Researcher: The target is late competence development protein ComFB from Eubacteriales: MLINMMEHYVDERLSELLKDYNCCKCEVCLEDMKAFSLNRLPPKYVSTVNGQVFTRIKQELESQPSVDLDVAVIQAIQHISAKPRHD

The starting antibody Fv is: VH: QVQLVQSGAEVKKPGSSVKVSCKASGGTFSNVLISWVRQAPGQGLEWMGGIVPLTGRANYAQKFQGRVTITADESTSTAYMELSSLRSEDTAVYYCARIYLRPSSDEPGSGYIMDIWGQGTTVTVSS VL: QSALTQPASVSASPGQSITISCTGTSSDIGRYNSVSWYQQHPGKAPKLLIFDVSERPSGVSHRFSGSKSGNTASLTISGLQAEDEADYYCASASSPSRWVFGTGTKVTVL

Backbone model:
């Protein structure tokens, strides 16, 4: 099965970083933040066997620039919080 | 206004390490990246690496990978750069610089503003 | 190639305009709008003049302007003044963790 590991990384970073922000955290805002983040990051597609990613592939993914991931999520939080799609 | 104040000049022997501090005053470490840039005598600017102080996560230019460690203490608004296994070619002025992260609605690859620089720290490596 | 290419020096008389080029590749300047320019006087830290190709921070003179076309960014200094004599560097960020500076240009006011 083909998956984009960046979706999981963005979910994890959103959970951590949102603890430091006072903003709307509803499902619509969270999904918008995730979409914004993913559109600013290169995808990391991997194929899985029985739903598992091999350890070597996981190491290559963990060598991603962690700064770029954090910045994309920070900018997503700022952007969506300034203009939520709801009142 | 935010200012970056760096630690004082250092004279080091080859093979040793140096740790330079960079304290932000008048602001917080949220929504910023702290980067380190060096300049050897008579040479240009060279990016070394950066850190997101909010998360403590850092990345380094390939040239410095394995010799440089960048850390931050959010509670004191201070970033640190440590360079190990010093050589004479590491003689340079070392700058910290803030990258402000502007919320951007339009373009991936924009909103990174290196707007505030520390005064620089001269590191001299001599035997 | 790790550095963006700039002319080593440019000179002009007071009141003239100069343009400093900064040439990269389709992987940096040609692709991303995170292009910035810095002024550095001797013994001083660099000072931001231009970010995101053409934006001026508050407090920077309107005599400084930036643009890009293809793989080349340009800084223009109009109405050249003695205080503009300095070194000038461009930079490109292909990501927040991937910055490259130009080779630098010494501007001399005649």
């Amino acid at each position: 099965m083909l998956i984009n590991m960046m979706e999981h990384y963005v979910d994890e970073r959103l959970s951590e970083l949102l603890k430091d922000y006072n903003c709307c955290k509803c499902e619509v805002c969270l999904e918008d933040m995730k979409a914004f983040s993913l559109n600013r990051l290169p995808p990391k597609y991997v194929s899985t066997v029985n739903g598992q990613v091999f350890t070597r592939i996981k190491q290559e993914l963990e060598s991603q620039p962690s700064v770029d991931l954090d910045v994309a999520v920070i900018q997503a939080i700022q952007h969506i919080s300034a203009k939520p799609r709801h009142d | 206004q935010v200012q970056l104040v760096q630690s004082g000049a250092e004279v080091k022997k080859p093979g040793s390490s140096v740790k330079v501090s960079c304290k932000a005053s008048g602001g917080t470490f949220s929504n910023v990246l702290i980067s380190w840039v060096r300049q050897a005598p008579g040479q240009g600017l060279e990016w070394m690496g950066g850190i997101v102080p909010l998360t403590g996560r850092a990345n380094y230019a390939q040239k410095f990978q394995g010799r440089v460690t960048i850390t931050a203490d959010e509670s004191t608004s201070t970033a640190y750069m440590e360079l190990s296994s010093l050589r004479s070619e590491d003689t340079a002025v070392y700058y910290c610089a803030r990258i402000y992260l502007r919320p951007s609605s339009d373009e991936p690859g924009s909103g990174y503003i290196m707007d505030i620089w520390g005064q620089g720290t001269t590191v001299t490596v001599s035997s | 190639q790790s550095a963006l290419t700039q002319p080593a020096s440019v000179s002009a008389s007071p009141g003239q305009s100069i343009t400093i080029s900064c040439t990269g590749t389709s992987s940096d300047i040609g692709r991303y709008n995170s292009v910035s320019w810095y002024q550095q006087h001797p013994g001083k830290a660099p000072k931001l003049l231009i970010f995101d190709v053409s934006e001026r921070p508050s407090g920077v003179s309107h005599r400084f302007s930036g643009s890009k076309s293809g793989n080349t960014a340009s800084l223009t200094i109009s109405g050249l003044q003695a205080e503009d004599e300095a070194d000038y560097y461009c930079a490109s960020a292909s990501s927040p963790s991937r910055w490259v500076f130009g080779t630098g240009t010494k501007v001399t006011v005649l």

Modeller: All structures and outcomes here come from computation, not experiment.

Researcher: Numbering each chain sequentially, what does heavy A58V do?

Modeller: It scores far below the start. This CDR-H2 alanine only grazes target S66 and V67, and valine adds nothing. Heavy N31 loses its hydrogen bond to target Y21, so the branched side chain may shift the binder.

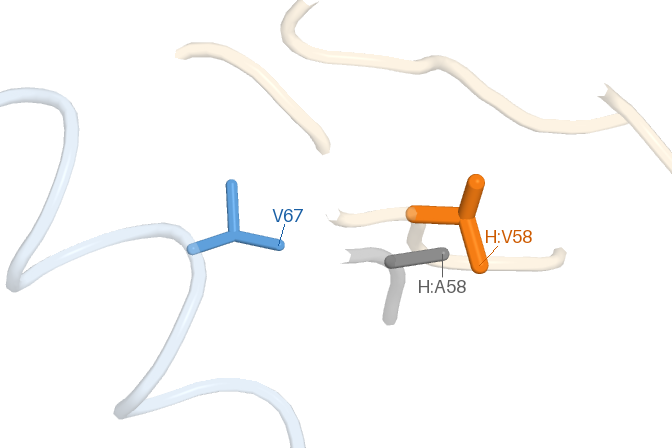
Heavy A58V near target V67, with the old side chain gray, the new one orange and the target blue. Dashes in these pictures mark polar contacts in a single prediction; the text counts only contacts that most of the models share.

Researcher: And heavy S30R, R102Y, G109A and Y112N together?

Modeller: The set is predicted to be beneficial and becomes the template. In CDR-H3, Y102 gives up a backbone hydrogen bond to target Q75 but lies against Q78 and A82. N112 trades contact with target V71 for a hydrogen bond to Q75, pairing two amides. Heavy R30 and A109 make only glancing contact. No single replacement can take the credit.

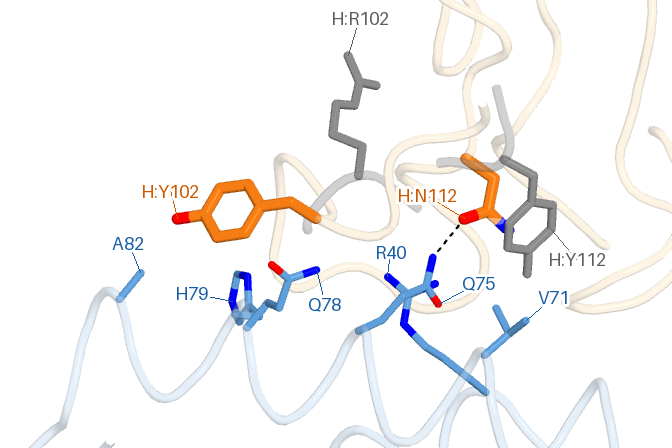
Heavy R102Y and Y112N around target V71, Q75, Q78 and A82.

Researcher: What about heavy L54D, Y102T and P108S with light S97R?

Modeller: Binding is predicted to be far worse, and the model cannot place this variant reliably. Heavy L54 rests against target D20, Y21 and I74 in the template, so aspartate there might be repelled by D20. Light S97's hydrogen bonds to target D68 are also at stake.

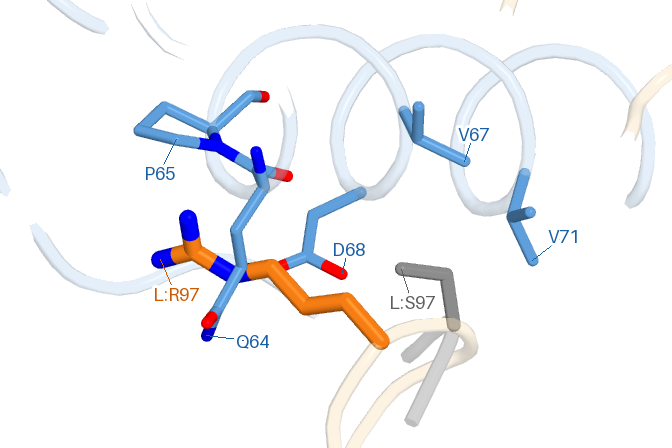
Light S97R near target V67 and D68, with the variant overlaid on the template's pose.

Researcher: Next, heavy P103S, S105R and S110G?

Modeller: They are predicted to be neutral, so the template stays. Heavy P103's packing against target F36, Q75 and H79 gives way to backbone hydrogen bonds from heavy S103 to H79 and heavy R105 to target R40. Gains and losses may cancel.

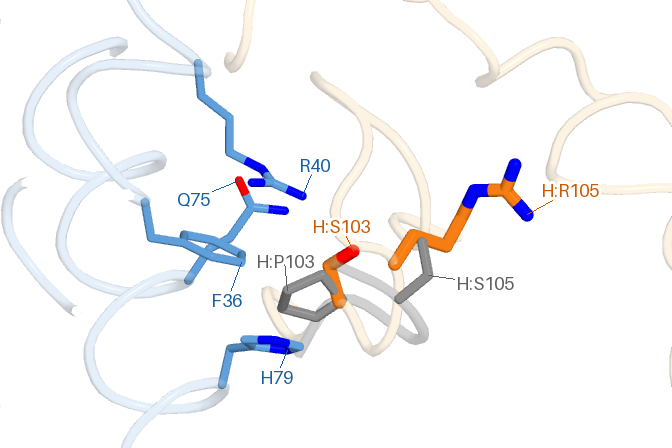
Heavy P103S and S105R beside target F36, R40, Q75 and H79.

Researcher: How does light S97R fare alone?

Modeller: It is less likely to bind, by the model. This CDR-L3 serine touches target V67 and hydrogen-bonds to D68 through both backbone and side chain. Arginine exchanges all that for a salt bridge with D68. Close fit seems to matter more here than opposite charge.

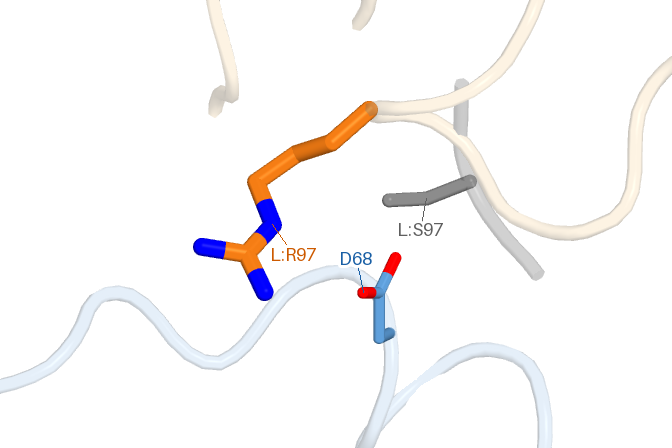
Light S97R at target D68, with the old binder overlaid on the new pose.

Researcher: And heavy L54V, A58I and L101F?

Modeller: The variant falls far below the template in score. The shorter V54 loses leucine's contacts, and position 58 is again branched. F101 keeps target V71, I74 and Q75 and adds a backbone hydrogen bond to Q78, but heavy Y102 comes away from Q78 and A82.

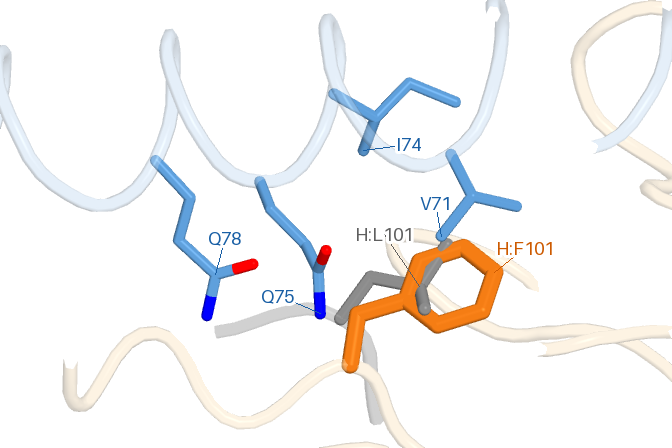
Heavy L101F among target V71, I74, Q75 and Q78.

Researcher: What of heavy L54F, L101F and P103L with light S97I?

Modeller: These are predicted to be deleterious. Heavy F54 additionally reaches target L17, but heavy F101 leaves target V71 and I74 for F36 and R40, and heavy L103 loses target Q75. Light I97 makes neither of serine's hydrogen bonds to target D68, which added hydrophobic bulk apparently cannot offset.

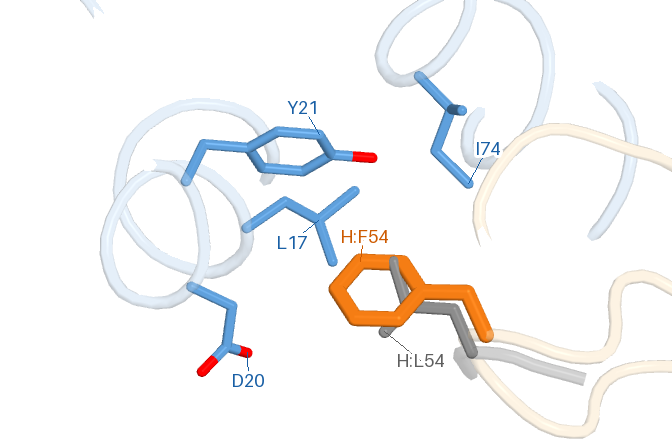
Heavy L54F against target L17, D20, Y21 and I74.

Researcher: What does light P96Q do?

Modeller: The model finds it more likely to bind, and it becomes the template. Glutamine retains proline's contacts with target D68 and V71, reaches R40, and adds a backbone hydrogen bond to D68. Proline has no backbone NH to donate, which plausibly explains part of the gain.

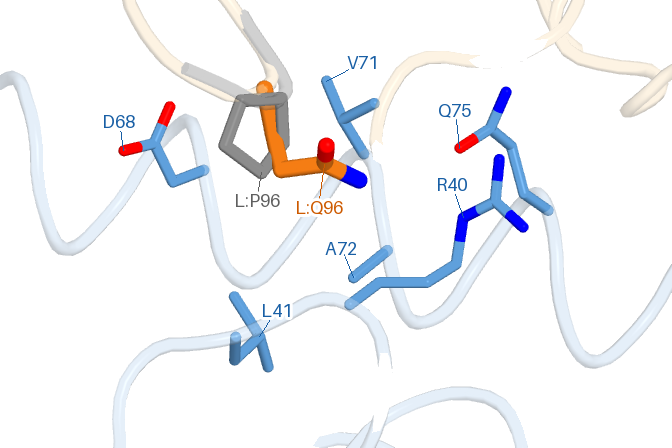
Light P96Q near target R40, D68 and V71.

Researcher: Then heavy N31D, Y102D and S110L with light Q96L?

Modeller: This scores below the template. Light L96 keeps the backbone bond and adds target L41 and A72. However, heavy D102 loses target Q78 and A82, heavy D31 no longer offers Q78 a side-chain hydrogen bond, and heavy L110 holds target R40 by backbone alone. Those losses may outweigh the extra packing.

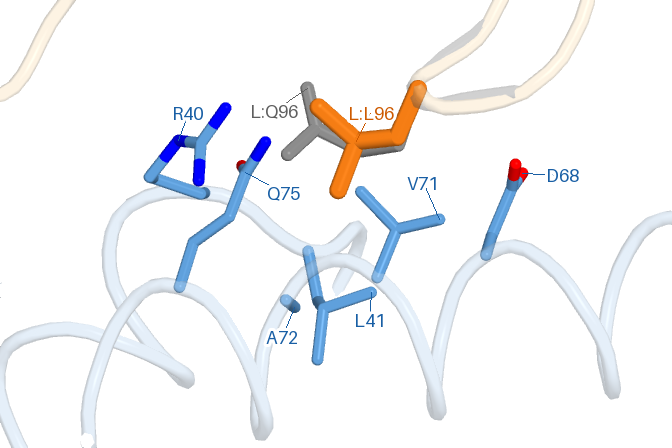
Light Q96L among target R40, L41, D68, V71 and A72.

Researcher: How about heavy V52G, L54F and Y102F?

Modeller: That variant is predicted to bind much worse. Glycine removes a valine that skims target V67, V71 and I74. Heavy F54 now meets target L17 and D20 but loses Y21 and I74. Heavy F102, lacking tyrosine's hydroxyl, merely brushes target Q75 and Q78.

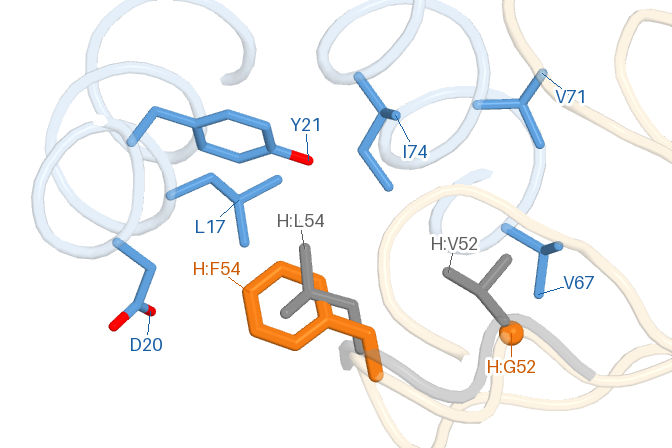
Heavy L54F and V52G near target L17, D20, Y21, V67 and I74.

Researcher: And heavy R30Y with light R31Y and S95H?

Modeller: The predicted effect is strongly deleterious. Heavy Y30 preserves a hydrogen bond to target D20's backbone, and light Y31 loses only a faint contact. Light H95 abandons serine's hydrogen bond to target D68 and contact with Q64 for P42, making it the likeliest cause.

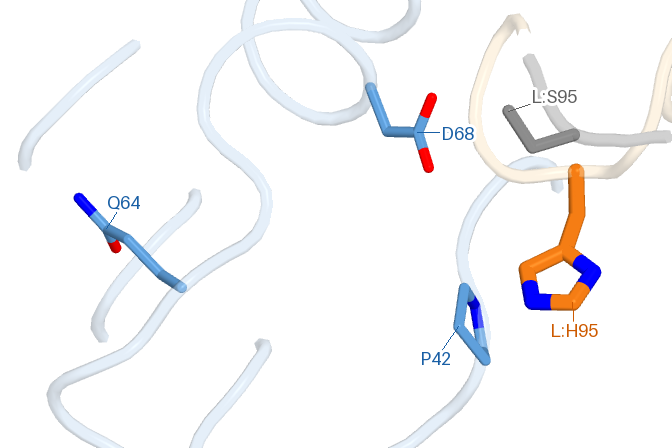
Light S95H near target P42, Q64 and D68.

Researcher: What follows from heavy V52I, T55W, L101N and Y102G?

Modeller: Binding is far less likely, by the model, which finds no dependable arrangement. Tryptophan replaces a small hydroxyl bonded to target D70, asparagine replaces a leucine covering target V71 and I74, and glycine removes the ring against target Q78. Any of these could contribute.

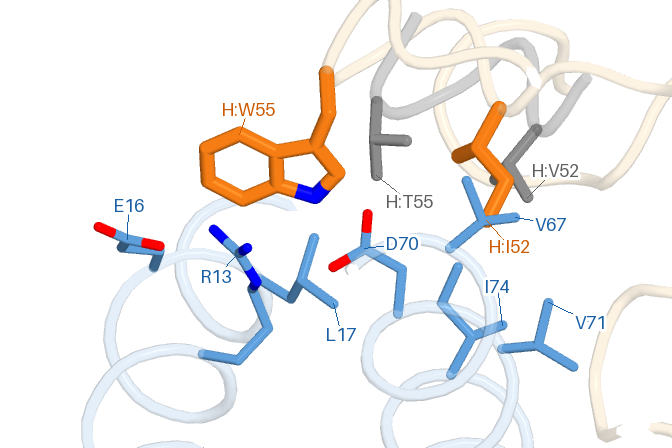
Heavy T55W and V52I around target R13, L17, V67 and D70.

Researcher: Now heavy Y102R and S104D with light R98T?

Modeller: They score above the template and are carried forward. Heavy R102 keeps target Q78 but not A82, heavy D104 just approaches target H79, and light T98 touches target Q64 without arginine's hydrogen bond. Light Q96 gains a bond to target R40's backbone. Otherwise the contacts do little to explain the result.

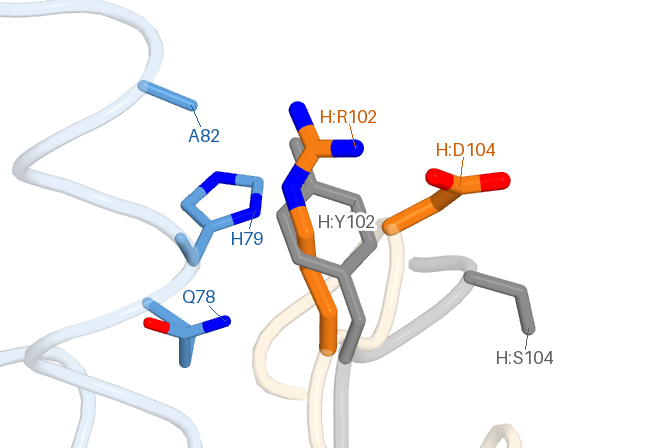
Heavy Y102R and S104D beside target Q78, H79 and A82.

Researcher: What about heavy R102L, P103Y and N112V with light S97Y?

Modeller: Predicted binding is much worse. Heavy V112 cannot make asparagine's hydrogen bonds to target R40 and Q75, and light Y97 loses both of serine's to target D68. Heavy Y103 drops a backbone bond to target H79, while heavy L102 hardly reaches Q78. Packing seems a poor substitute for these polar links.

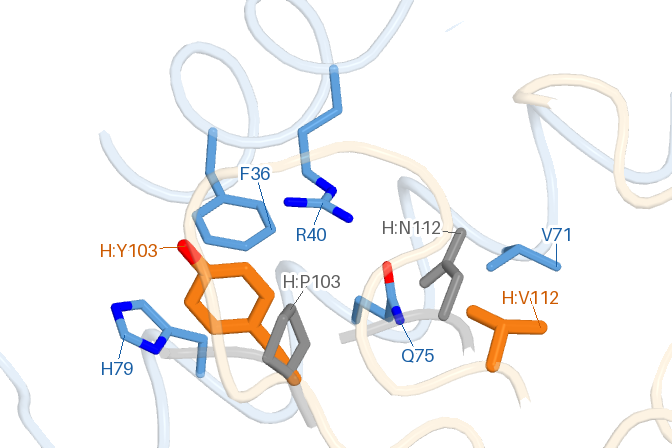
Heavy P103Y and N112V near target F36, R40, Q75 and H79.

Researcher: And heavy R102H alone?

Modeller: It scores level with the template, which is kept. Histidine also lies against target Q78 and adds a hydrogen bond to its backbone, suggesting that arginine itself is not essential.

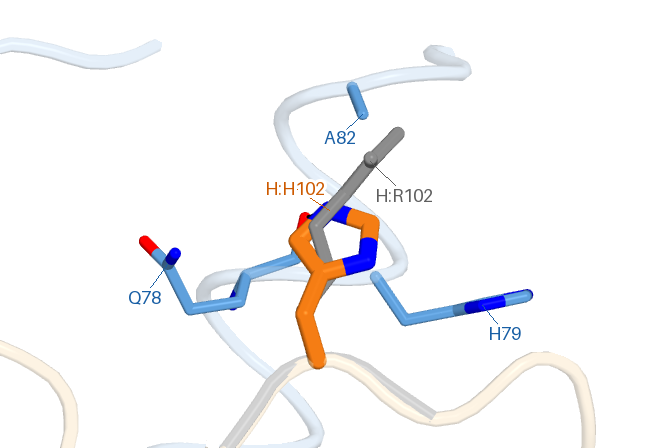
Heavy R102H beside target Q78, H79 and A82.

Researcher: What if heavy R102H comes with heavy R30I and light Q96N?

Modeller: That is predicted to bind worse. Since R102H alone is neutral, suspicion falls on the others. Heavy I30 loses the bond to target D20's backbone. The shorter light N96 hydrogen-bonds to target R40 and Q75, but gives up R40's backbone and the packing against R40 and D68.

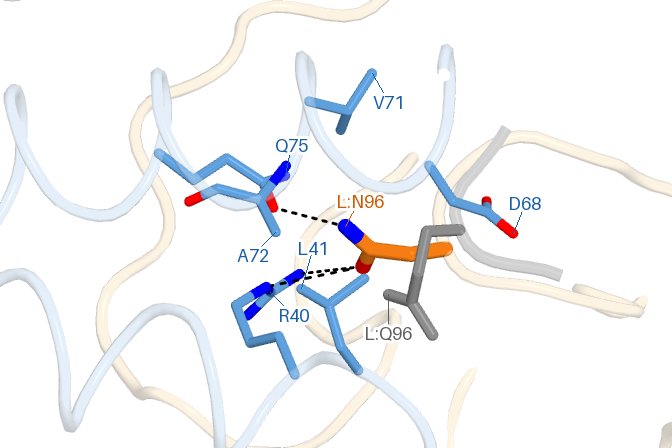
Light Q96N near target R40, D68 and Q75.

Researcher: Which design comes out best?

Modeller: The template from step 13, predicted to bind far better than the start. It carries heavy S30R, S104D, G109A and Y112N and light P96Q and R98T, with heavy 102 back at arginine: VH: QVQLVQSGAEVKKPGSSVKVSCKASGGTFRNVLISWVRQAPGQGLEWMGGIVPLTGRANYAQKFQGRVTITADESTSTAYMELSSLRSEDTAVYYCARIYLRPDSDEPASGNIMDIWGQGTTVTVSS VL: QSALTQPASVSASPGQSITISCTGTSSDIGRYNSVSWYQQHPGKAPKLLIFDVSERPSGVSHRFSGSKSGNTASLTISGLQAEDEADYYCASASSQSTWVFGTGTKVTVL

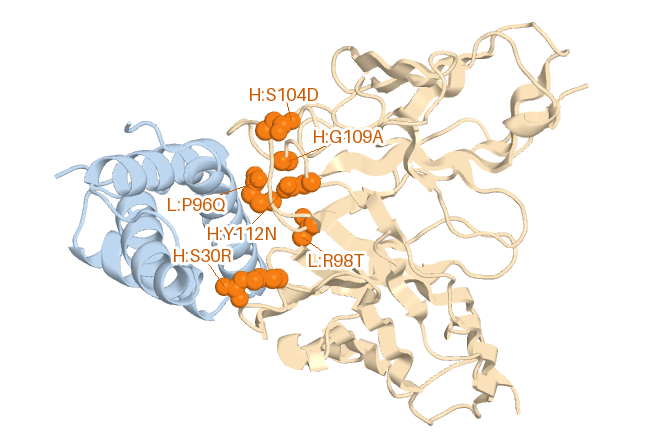
The final complex, target pale blue and binder pale orange, with side chains that differ from the start as orange spheres.

Researcher: What does this target want from a binder?

Modeller: The predictions favor hydrogen bonds around target D68, from serines at light 95 and 97 and the backbone of glutamine at light 96, whose side chain reaches target R40. Heavy N112 links R40 and Q75, and heavy T55 and R57 engage target D70. Leucine suits heavy 54, against target D20 and Y21, and heavy 101, against I74 and Q75. Heavy N31 bonds to target Y21 and Q78, while heavy 102 accepts arginine, histidine or tyrosine beside Q78.

Single replacements argue against valine at heavy 58, proline at light 96 and arginine at light 97. Less certainly, since the evidence comes from combinations, the predictions disfavor changing either leucine or trading small hydrogen-bonding side chains for hydrophobic bulk.